The target was a DUF2383 domain-containing protein from Ruminococcus.

Target sequence: MTSQEQHVLDEFYKNAVMGADATSTILPKADHPDLRQELCKQLEFYQSRKEEIRSQMQQAHVQPVQQSDMAKFWANANIQLHCLGGASANEIAKLMLKGTNTGVVQLTEVLHNSPDISDQLKRQGKAFVRHEEAYMERLKAYL

Starting minibinder: SSRPVRIVANVIRQFVTIFRKYFGDDAAIILRLIDDKDYEGLERRAIRVSDQLMARAPGESADFREVANDFAFLTKLNSLVLDKAR

Co-folded model of the target and the binder:
Amino acid sequence: MTSQEQHVLDEFYKNAVMGADATSTILPKADHPDLRQELCKQLEFYQSRKEEIRSQMQQAHVQPVQQSDMAKFWANANIQLHCLGGASANEIAKLMLKGTNTGVVQLTEVLHNSPDISDQLKRQGKAFVRHEEAYMERLKAYL
Amino acid sequence: SSRPVRIVANVIRQFVTIFRKYFGDDAAIILRLIDDKDYEGLERRAIRVSDQLMARAPGESADFREVANDFAFLTKLNSLVLDKAR
């Protein structure tokens, strides 16, 4: 694994961790049933991407950014909390759109600045960004 | 007790178990209240402990502050689900 490829994986991993943490924090506050389902699916996406990237780093004998005990706690707790009511869908959608858009900009820049990574990693990164863009479009329904 | 009350109490059990060292003697008290399904007692104790942790937090490590902040959130969530169950 090249240093450029490691940098791309680190940035995507950090984004997935931040996305999981943000989604897990807001999920117990969501009272709109359709929005709660969207947030649950998105949390599963971030958790799945975290595991995928962690596995890629382990196969390359690179130590992933360690997940804190707090991140481990929220990973499990938010699955349990996804059924609880909370704040307005409009306020939640605004918050999640702003955070997700920041991530899309950052990750798009990382990919553009990393031209020498493998085709597999390019496809993986682009798929992640496209997922985030589609998620943002669905969130607009709650504005 | 309602399902949301039980879910949040179980989440608090998990938090206190993982972060037990930050709670001192209050950890055992909180866990016993949950085991006894004393959700009113749990609410009162959680609020008191949350206030104590938050009062200490400025002089403590970043890890302590994170634990205090997240326990405060769980405590507020616990009160919310109890209020809705009434």

All structures and changes in binding described here were computed from modelled interfaces, and none was measured.

Round 1 tested E66N in helix 4 of the binder, where Glu66 lay against target Met70. The substitution was predicted to be highly damaging. No reliable complex was obtained, so the cause was uncertain, although the length or charge of glutamate may have mattered. The starting sequence remained the working design.

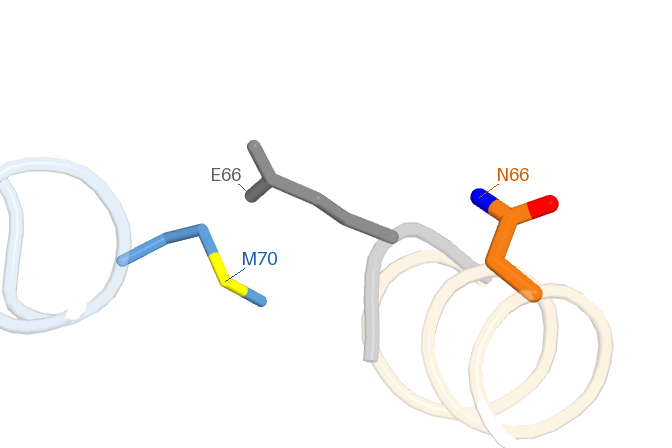
E66N is overlaid on the earlier pose near target Met70, with the old side chain in gray, the new one in orange and target residues in blue. Here and below, any dashes link polar atoms that lie close in one sampled model; the text follows the consensus of the predictions, so the two can differ.

Round 2 made D70E in helix 4, where Asp70 touched target Met70 and Trp74 and hydrogen-bonded to the latter. The change was predicted to be tolerated but offered no gain and was not kept. In a shifted pose, Glu70 touched both residues without the hydrogen bond, suggesting that this bond was dispensable.

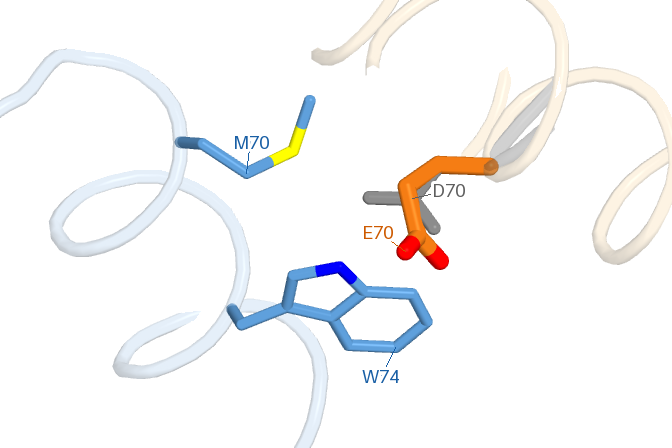
D70E is shown with target Met70 and Trp74.

In round 3, F19M replaced a helix 1 ring that rested on target Asp69 and Met70. The variant underperformed in silico and could not be placed with confidence. A flexible methionine may have been a poor replacement for the flat packing surface of phenylalanine.

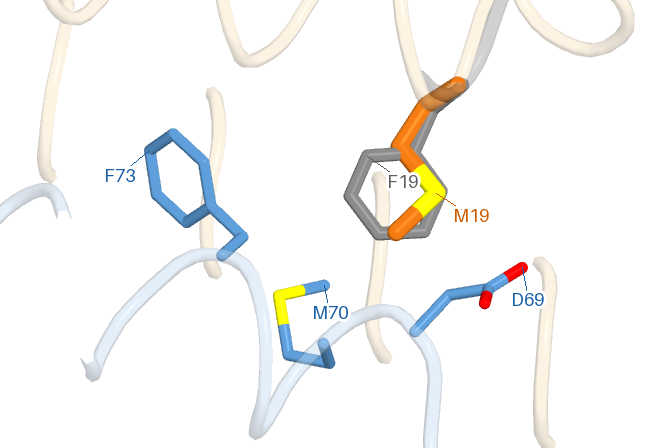
F19M is overlaid near target Asp69, Met70 and Phe73.

Round 4 introduced L74Y at a helix 4 leucine that contacted target Phe73. This was predicted to be very harmful. No dependable binding mode emerged, possibly because the larger, hydroxyl-bearing ring did not fit the space occupied by leucine.

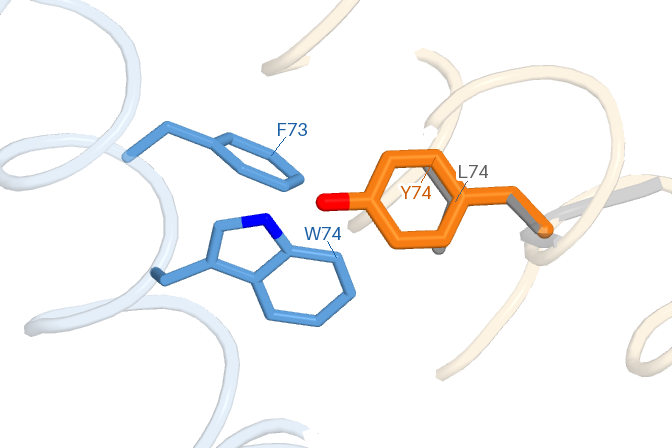
L74Y is overlaid near target Phe73 and Trp74.

Round 5 tested F15P in helix 1, where Phe15 packed against target Met70 and Phe73. The substitution was predicted to be damaging, and the pose became uncertain. Proline removed the aromatic ring and, lacking a backbone amide hydrogen, probably also disturbed the helix.

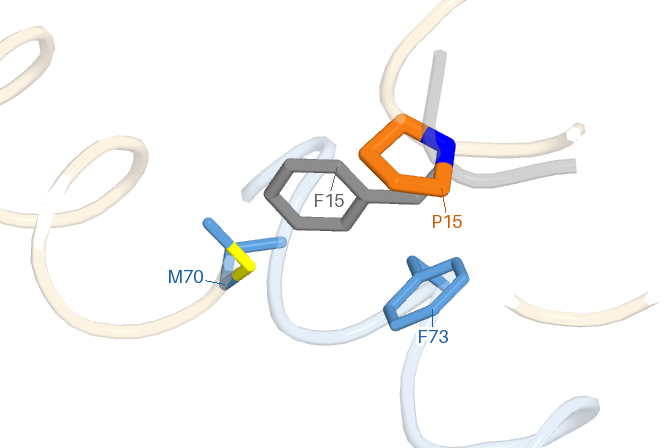
F15P is overlaid near target Met70 and Phe73.

Round 6 paired I7Y in helix 1 with F73Q in helix 4. Binder Ile7 had touched target Gln80 and Leu81, and binder Phe73 had touched target Lys29 and Trp74. The pair underperformed in silico and gave no trustworthy complex. Either added bulk at position 7 or lost hydrophobic surface at position 73 could have been responsible.

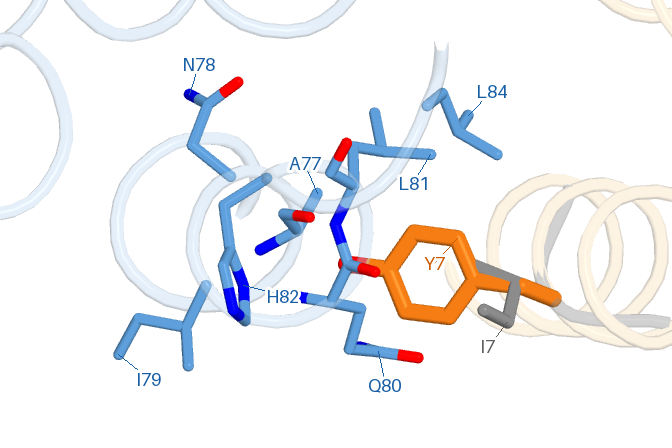
I7Y is overlaid among target residues including Gln80, Leu81 and Leu84.

Round 7 combined V11Q and F15L in helix 1. Val11 had nestled among target Phe73, Ala77, Gln80 and Leu81, while Phe15 met target Met70 and Phe73. The combination was predicted to be severely damaging, and no convincing pose was found. A polar amide in a largely nonpolar site and a smaller side chain one turn away could each have impaired packing.

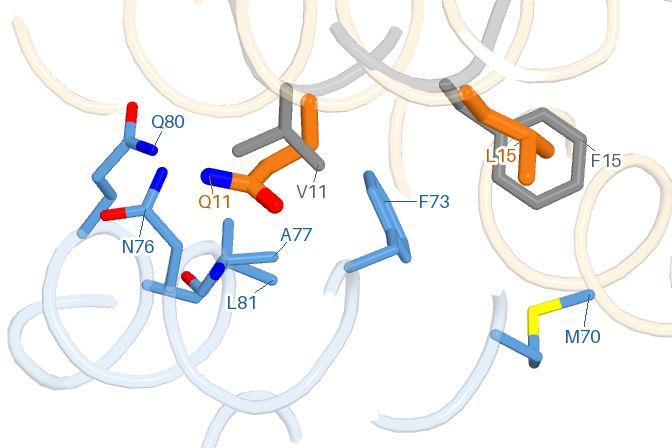
V11Q and F15L are overlaid near target Met70, Phe73, Ala77, Gln80 and Leu81.

Round 8 combined I18T in helix 1 with D70S in helix 4. Ile18 had contacted target Phe73, and Asp70 had touched target Met70 and hydrogen-bonded to Trp74. This variant outperformed the starting sequence by a wide margin in silico and became the working design. Thr18 now lay against target Asp69, Ser70 kept only the Met70 contact, and binder Ala62 and Glu66 reached target Lys14, the latter through a salt bridge. The smaller side chains may have let helix 4 settle more fully onto the target, but neither substitution could be credited alone.

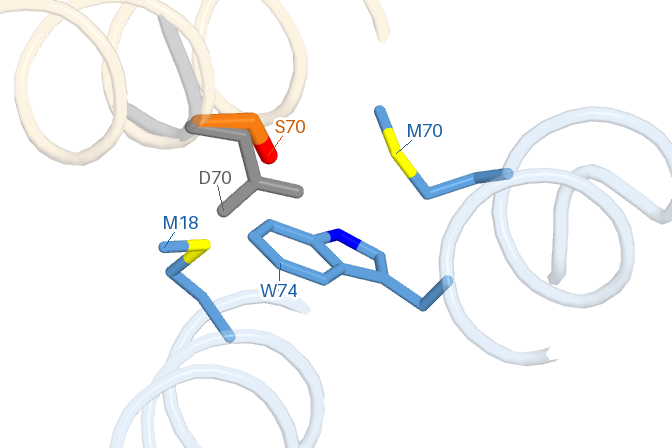
D70S is shown with target Met18, Met70 and Trp74.

Round 9 applied F15H to the helix 1 ring that packed against target Met70 and Phe73. It was predicted to be very harmful, leaving no reliable pose. Histidine is aromatic but smaller and more polar, so the site probably depended on hydrophobic bulk as well as ring shape.

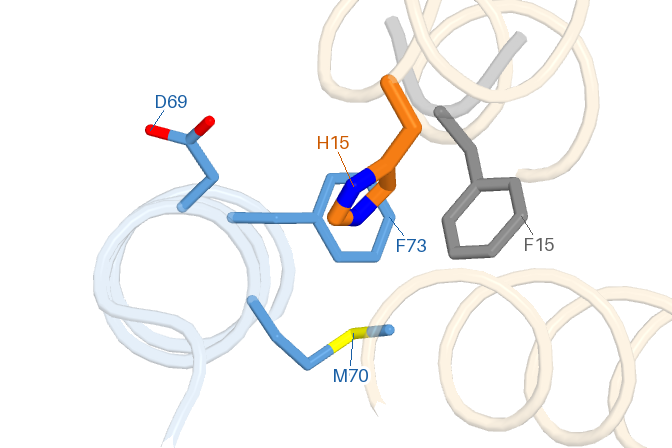
F15H is overlaid near target Asp69, Met70 and Phe73.

Round 10 made D63H and F73L in helix 4. In the working design, Asp63 formed a salt bridge with target Lys14 and touched Gln67, while binder Phe73 sat among target Met18, Ala22, Thr25, Trp74 and Leu95. The variant underperformed greatly in silico. His63 made no consistent contact, Leu73 reached only Trp74, and the salt bridge from binder Arg65 to target Glu11 disappeared. Lost charge pairing and an underfilled pocket were both plausible causes.

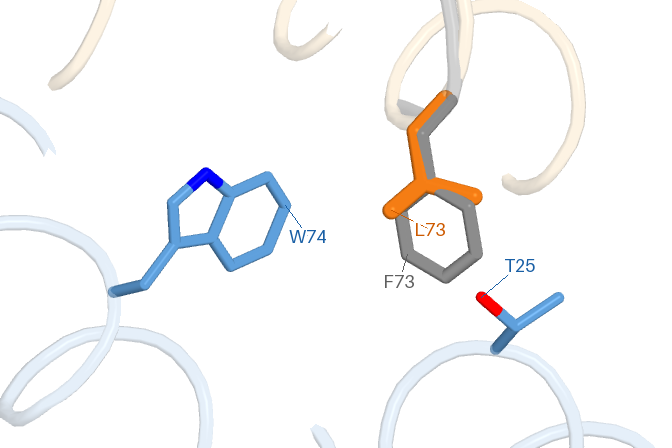
F73L is shown with target Thr25 and Trp74.

Round 11 tested N69H at a helix 4 asparagine that hydrogen-bonded to target Gln106. The substitution was predicted to be harmful. His69 kept that bond and added packing against target Thr102 and Gln106, but contacts elsewhere were lost, including that of binder Phe73 with target Thr25. Accommodating the ring may have compromised the neighbouring fit.

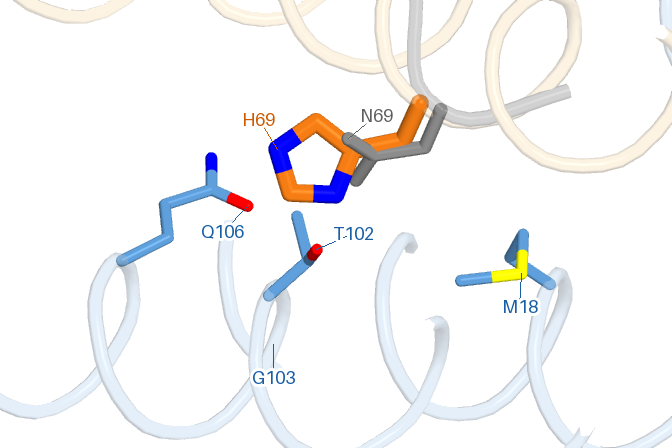
N69H is shown with target Met18, Thr102 and Gln106.

In round 12, L80E changed a helix 4 leucine that only grazed target Glu91. The variant underperformed in silico. Glu80 found no stable partner, the pose moved, and binder Asp63 lost its salt bridge to target Lys14. Repulsion between the new carboxylate and target Glu91 was a possible explanation.

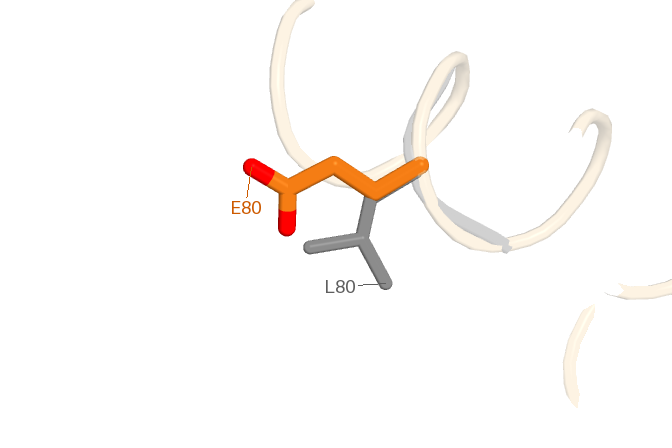
L80E is shown with the old binder laid onto the new pose and no target residue close enough to draw.

Round 13 introduced M54Q in helix 3, where Met54 made marginal contact with target Thr102 and Gln106. This was predicted to be helpful, and it entered the working design. Gln54 remained just as peripheral, while binder Ala62 gained contact with target Glu11 and binder Glu66 lost its salt bridge to target Lys14. An amide may have suited these polar neighbours, but the contacts did not clearly explain the gain.

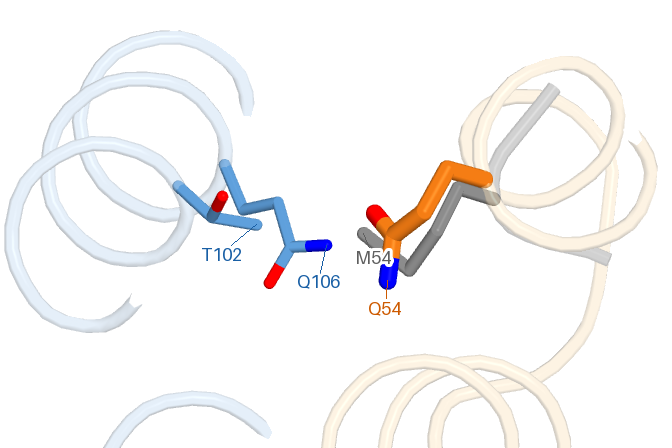
M54Q is shown with target Thr102 and Gln106.

Round 14 joined F15L with F73M, replacing the binder ring on target Met70 and Phe73 and the one in the pocket between target Met18 and Trp74. The pair was predicted to be highly damaging. Leu15 retained only target Phe73, Met73 retained only target Trp74, and binder Gln14 lost its hydrogen bond to target Asn76. Both replacements were hydrophobic, suggesting that the size and shape of phenylalanine mattered at one or both sites.

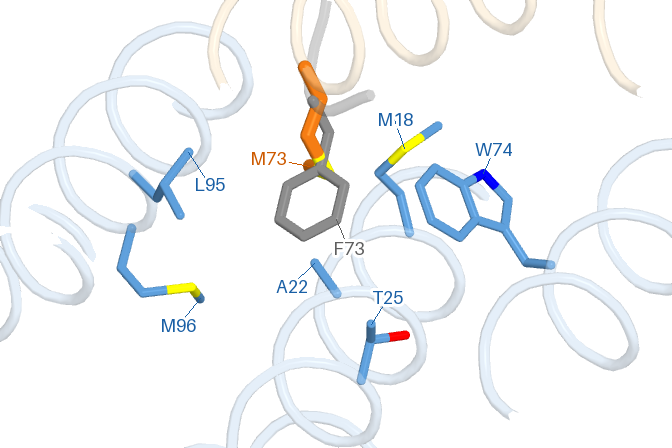
F73M is shown with target Met18, Ala22, Thr25, Trp74 and Leu95.

Round 15 tested R65Y in helix 4, where Arg65 formed a salt bridge with target Glu11 and leaned on Gln106. In silico, the variant underperformed the working design by a large margin. Tyr65 had no persistent contact, and in the altered pose binder Ala62 left target Glu11 and Lys14. The long, positive arginine had probably anchored this end of the helix.

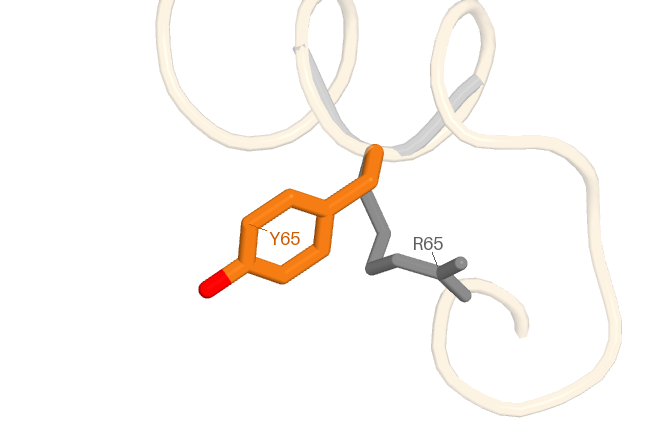
R65Y is shown with the old binder laid onto the new pose and no target residue within drawing range.

Round 16 combined F19Y and R65V. Binder Phe19 had packed against target Asp69, Met70 and Phe73, and binder Arg65 had engaged target Glu11 and Gln106. Together the substitutions were predicted to be very harmful. Tyr19 hydrogen-bonded to the backbone of Asp69 and Met70 but no longer touched target Phe73, and Val65 scarcely reached either former partner. The new hydrogen bonds apparently did not offset the lost salt bridge and packing.

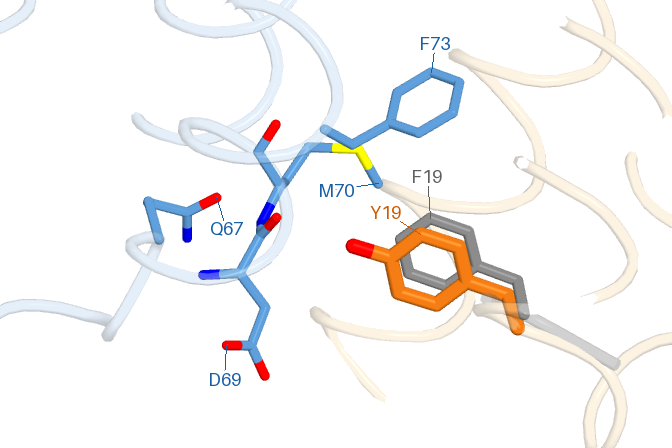
F19Y is shown with target Gln67, Asp69, Met70 and Phe73.

Round 17 paired F15Y with E66I. Binder Phe15 had rested on target Met70 and Phe73, and binder Glu66 on target Lys14 and Met70. This pair was predicted to be strongly damaging. Both new residues kept those partners, although contacts elsewhere were lost, such as that of binder Val81 with target Leu84. The contacts explained the size of the loss poorly, but burying a hydroxyl or removing a negative charge beside Lys14 may have contributed.

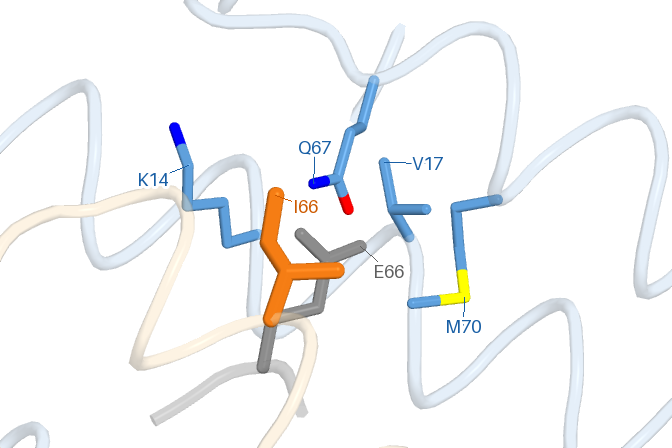
E66I is shown with target Lys14, Val17, Gln67 and Met70.

Round 18 made K76G in helix 4, where Lys76 lay against target Leu95 and Lys98. The substitution was predicted to be highly advantageous and was retained. Gly76 only brushed Leu95, while binder Leu80 gained contact with target Ala87. Although glycine generally destabilizes helices, removing a long, positive side chain beside Lys98 may have relieved repulsion or crowding.

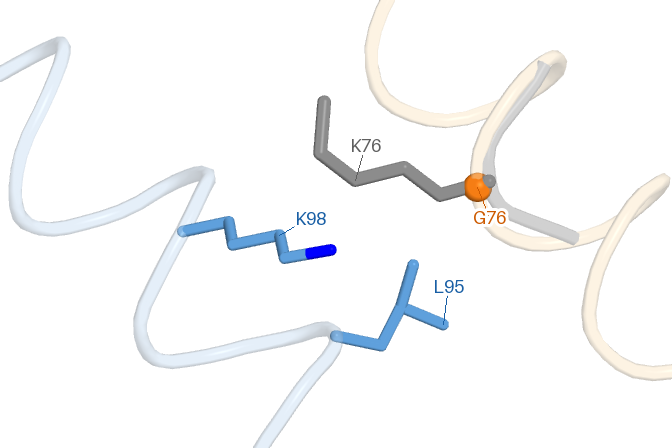
K76G is shown with target Leu95 and Lys98.

The best design overall carried I18T, M54Q, D70S and K76G. It far outperformed the starting sequence in silico, and its interface was predicted with confidence.

Final minibinder: SSRPVRIVANVIRQFVTTFRKYFGDDAAIILRLIDDKDYEGLERRAIRVSDQLQARAPGESADFREVANSFAFLTGLNSLVLDKAR

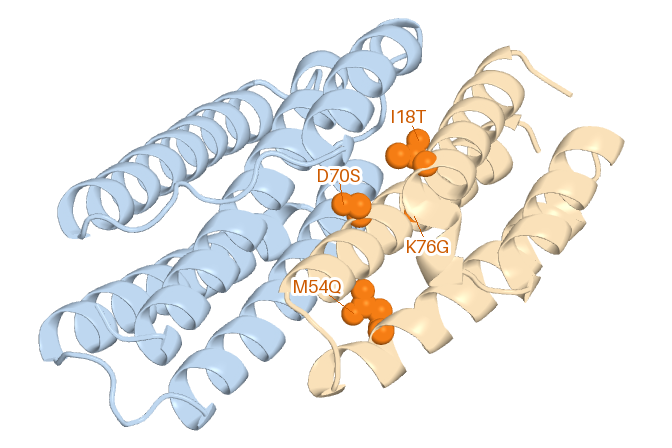
The final complex is shown with the target in pale blue, the binder in pale orange and the side chains that differ from the start as orange spheres.

Taken together, the predictions favored a hydrophobic face built from binder helices 1 and 4. Phenylalanines at binder positions 15 and 19 covered target Met70 and Phe73, with binder Leu74 also meeting that target ring. Phenylalanine at binder position 73 filled the pocket of target Met18, Ala22, Thr25, Trp74 and Leu95, although its replacements were tested only in pairs. The aliphatic binder residues Ile7, Val8, Val11, Leu77 and Val81 covered the patch around target Leu81 and Leu84.

Around this core, the predictions favored complementary polar groups. Binder Asp63, Arg65 and Lys84 paired with target Lys14, Glu11 and Glu91, respectively, and binder Glu66 lay beside Lys14. The amides of binder Asn10 and Gln14 hydrogen-bonded to target Gln80, and that of binder Asn69 to target Gln106. Small residues were preferred at binder position 76 and, jointly, at 18 and 70, as was glutamine at 54. The predictions disfavored replacing the interface phenylalanines, enlarging binder Leu74 or Asn69, removing the charges facing target Glu11 and Lys14, and placing like charges beside target Glu91 or Lys98.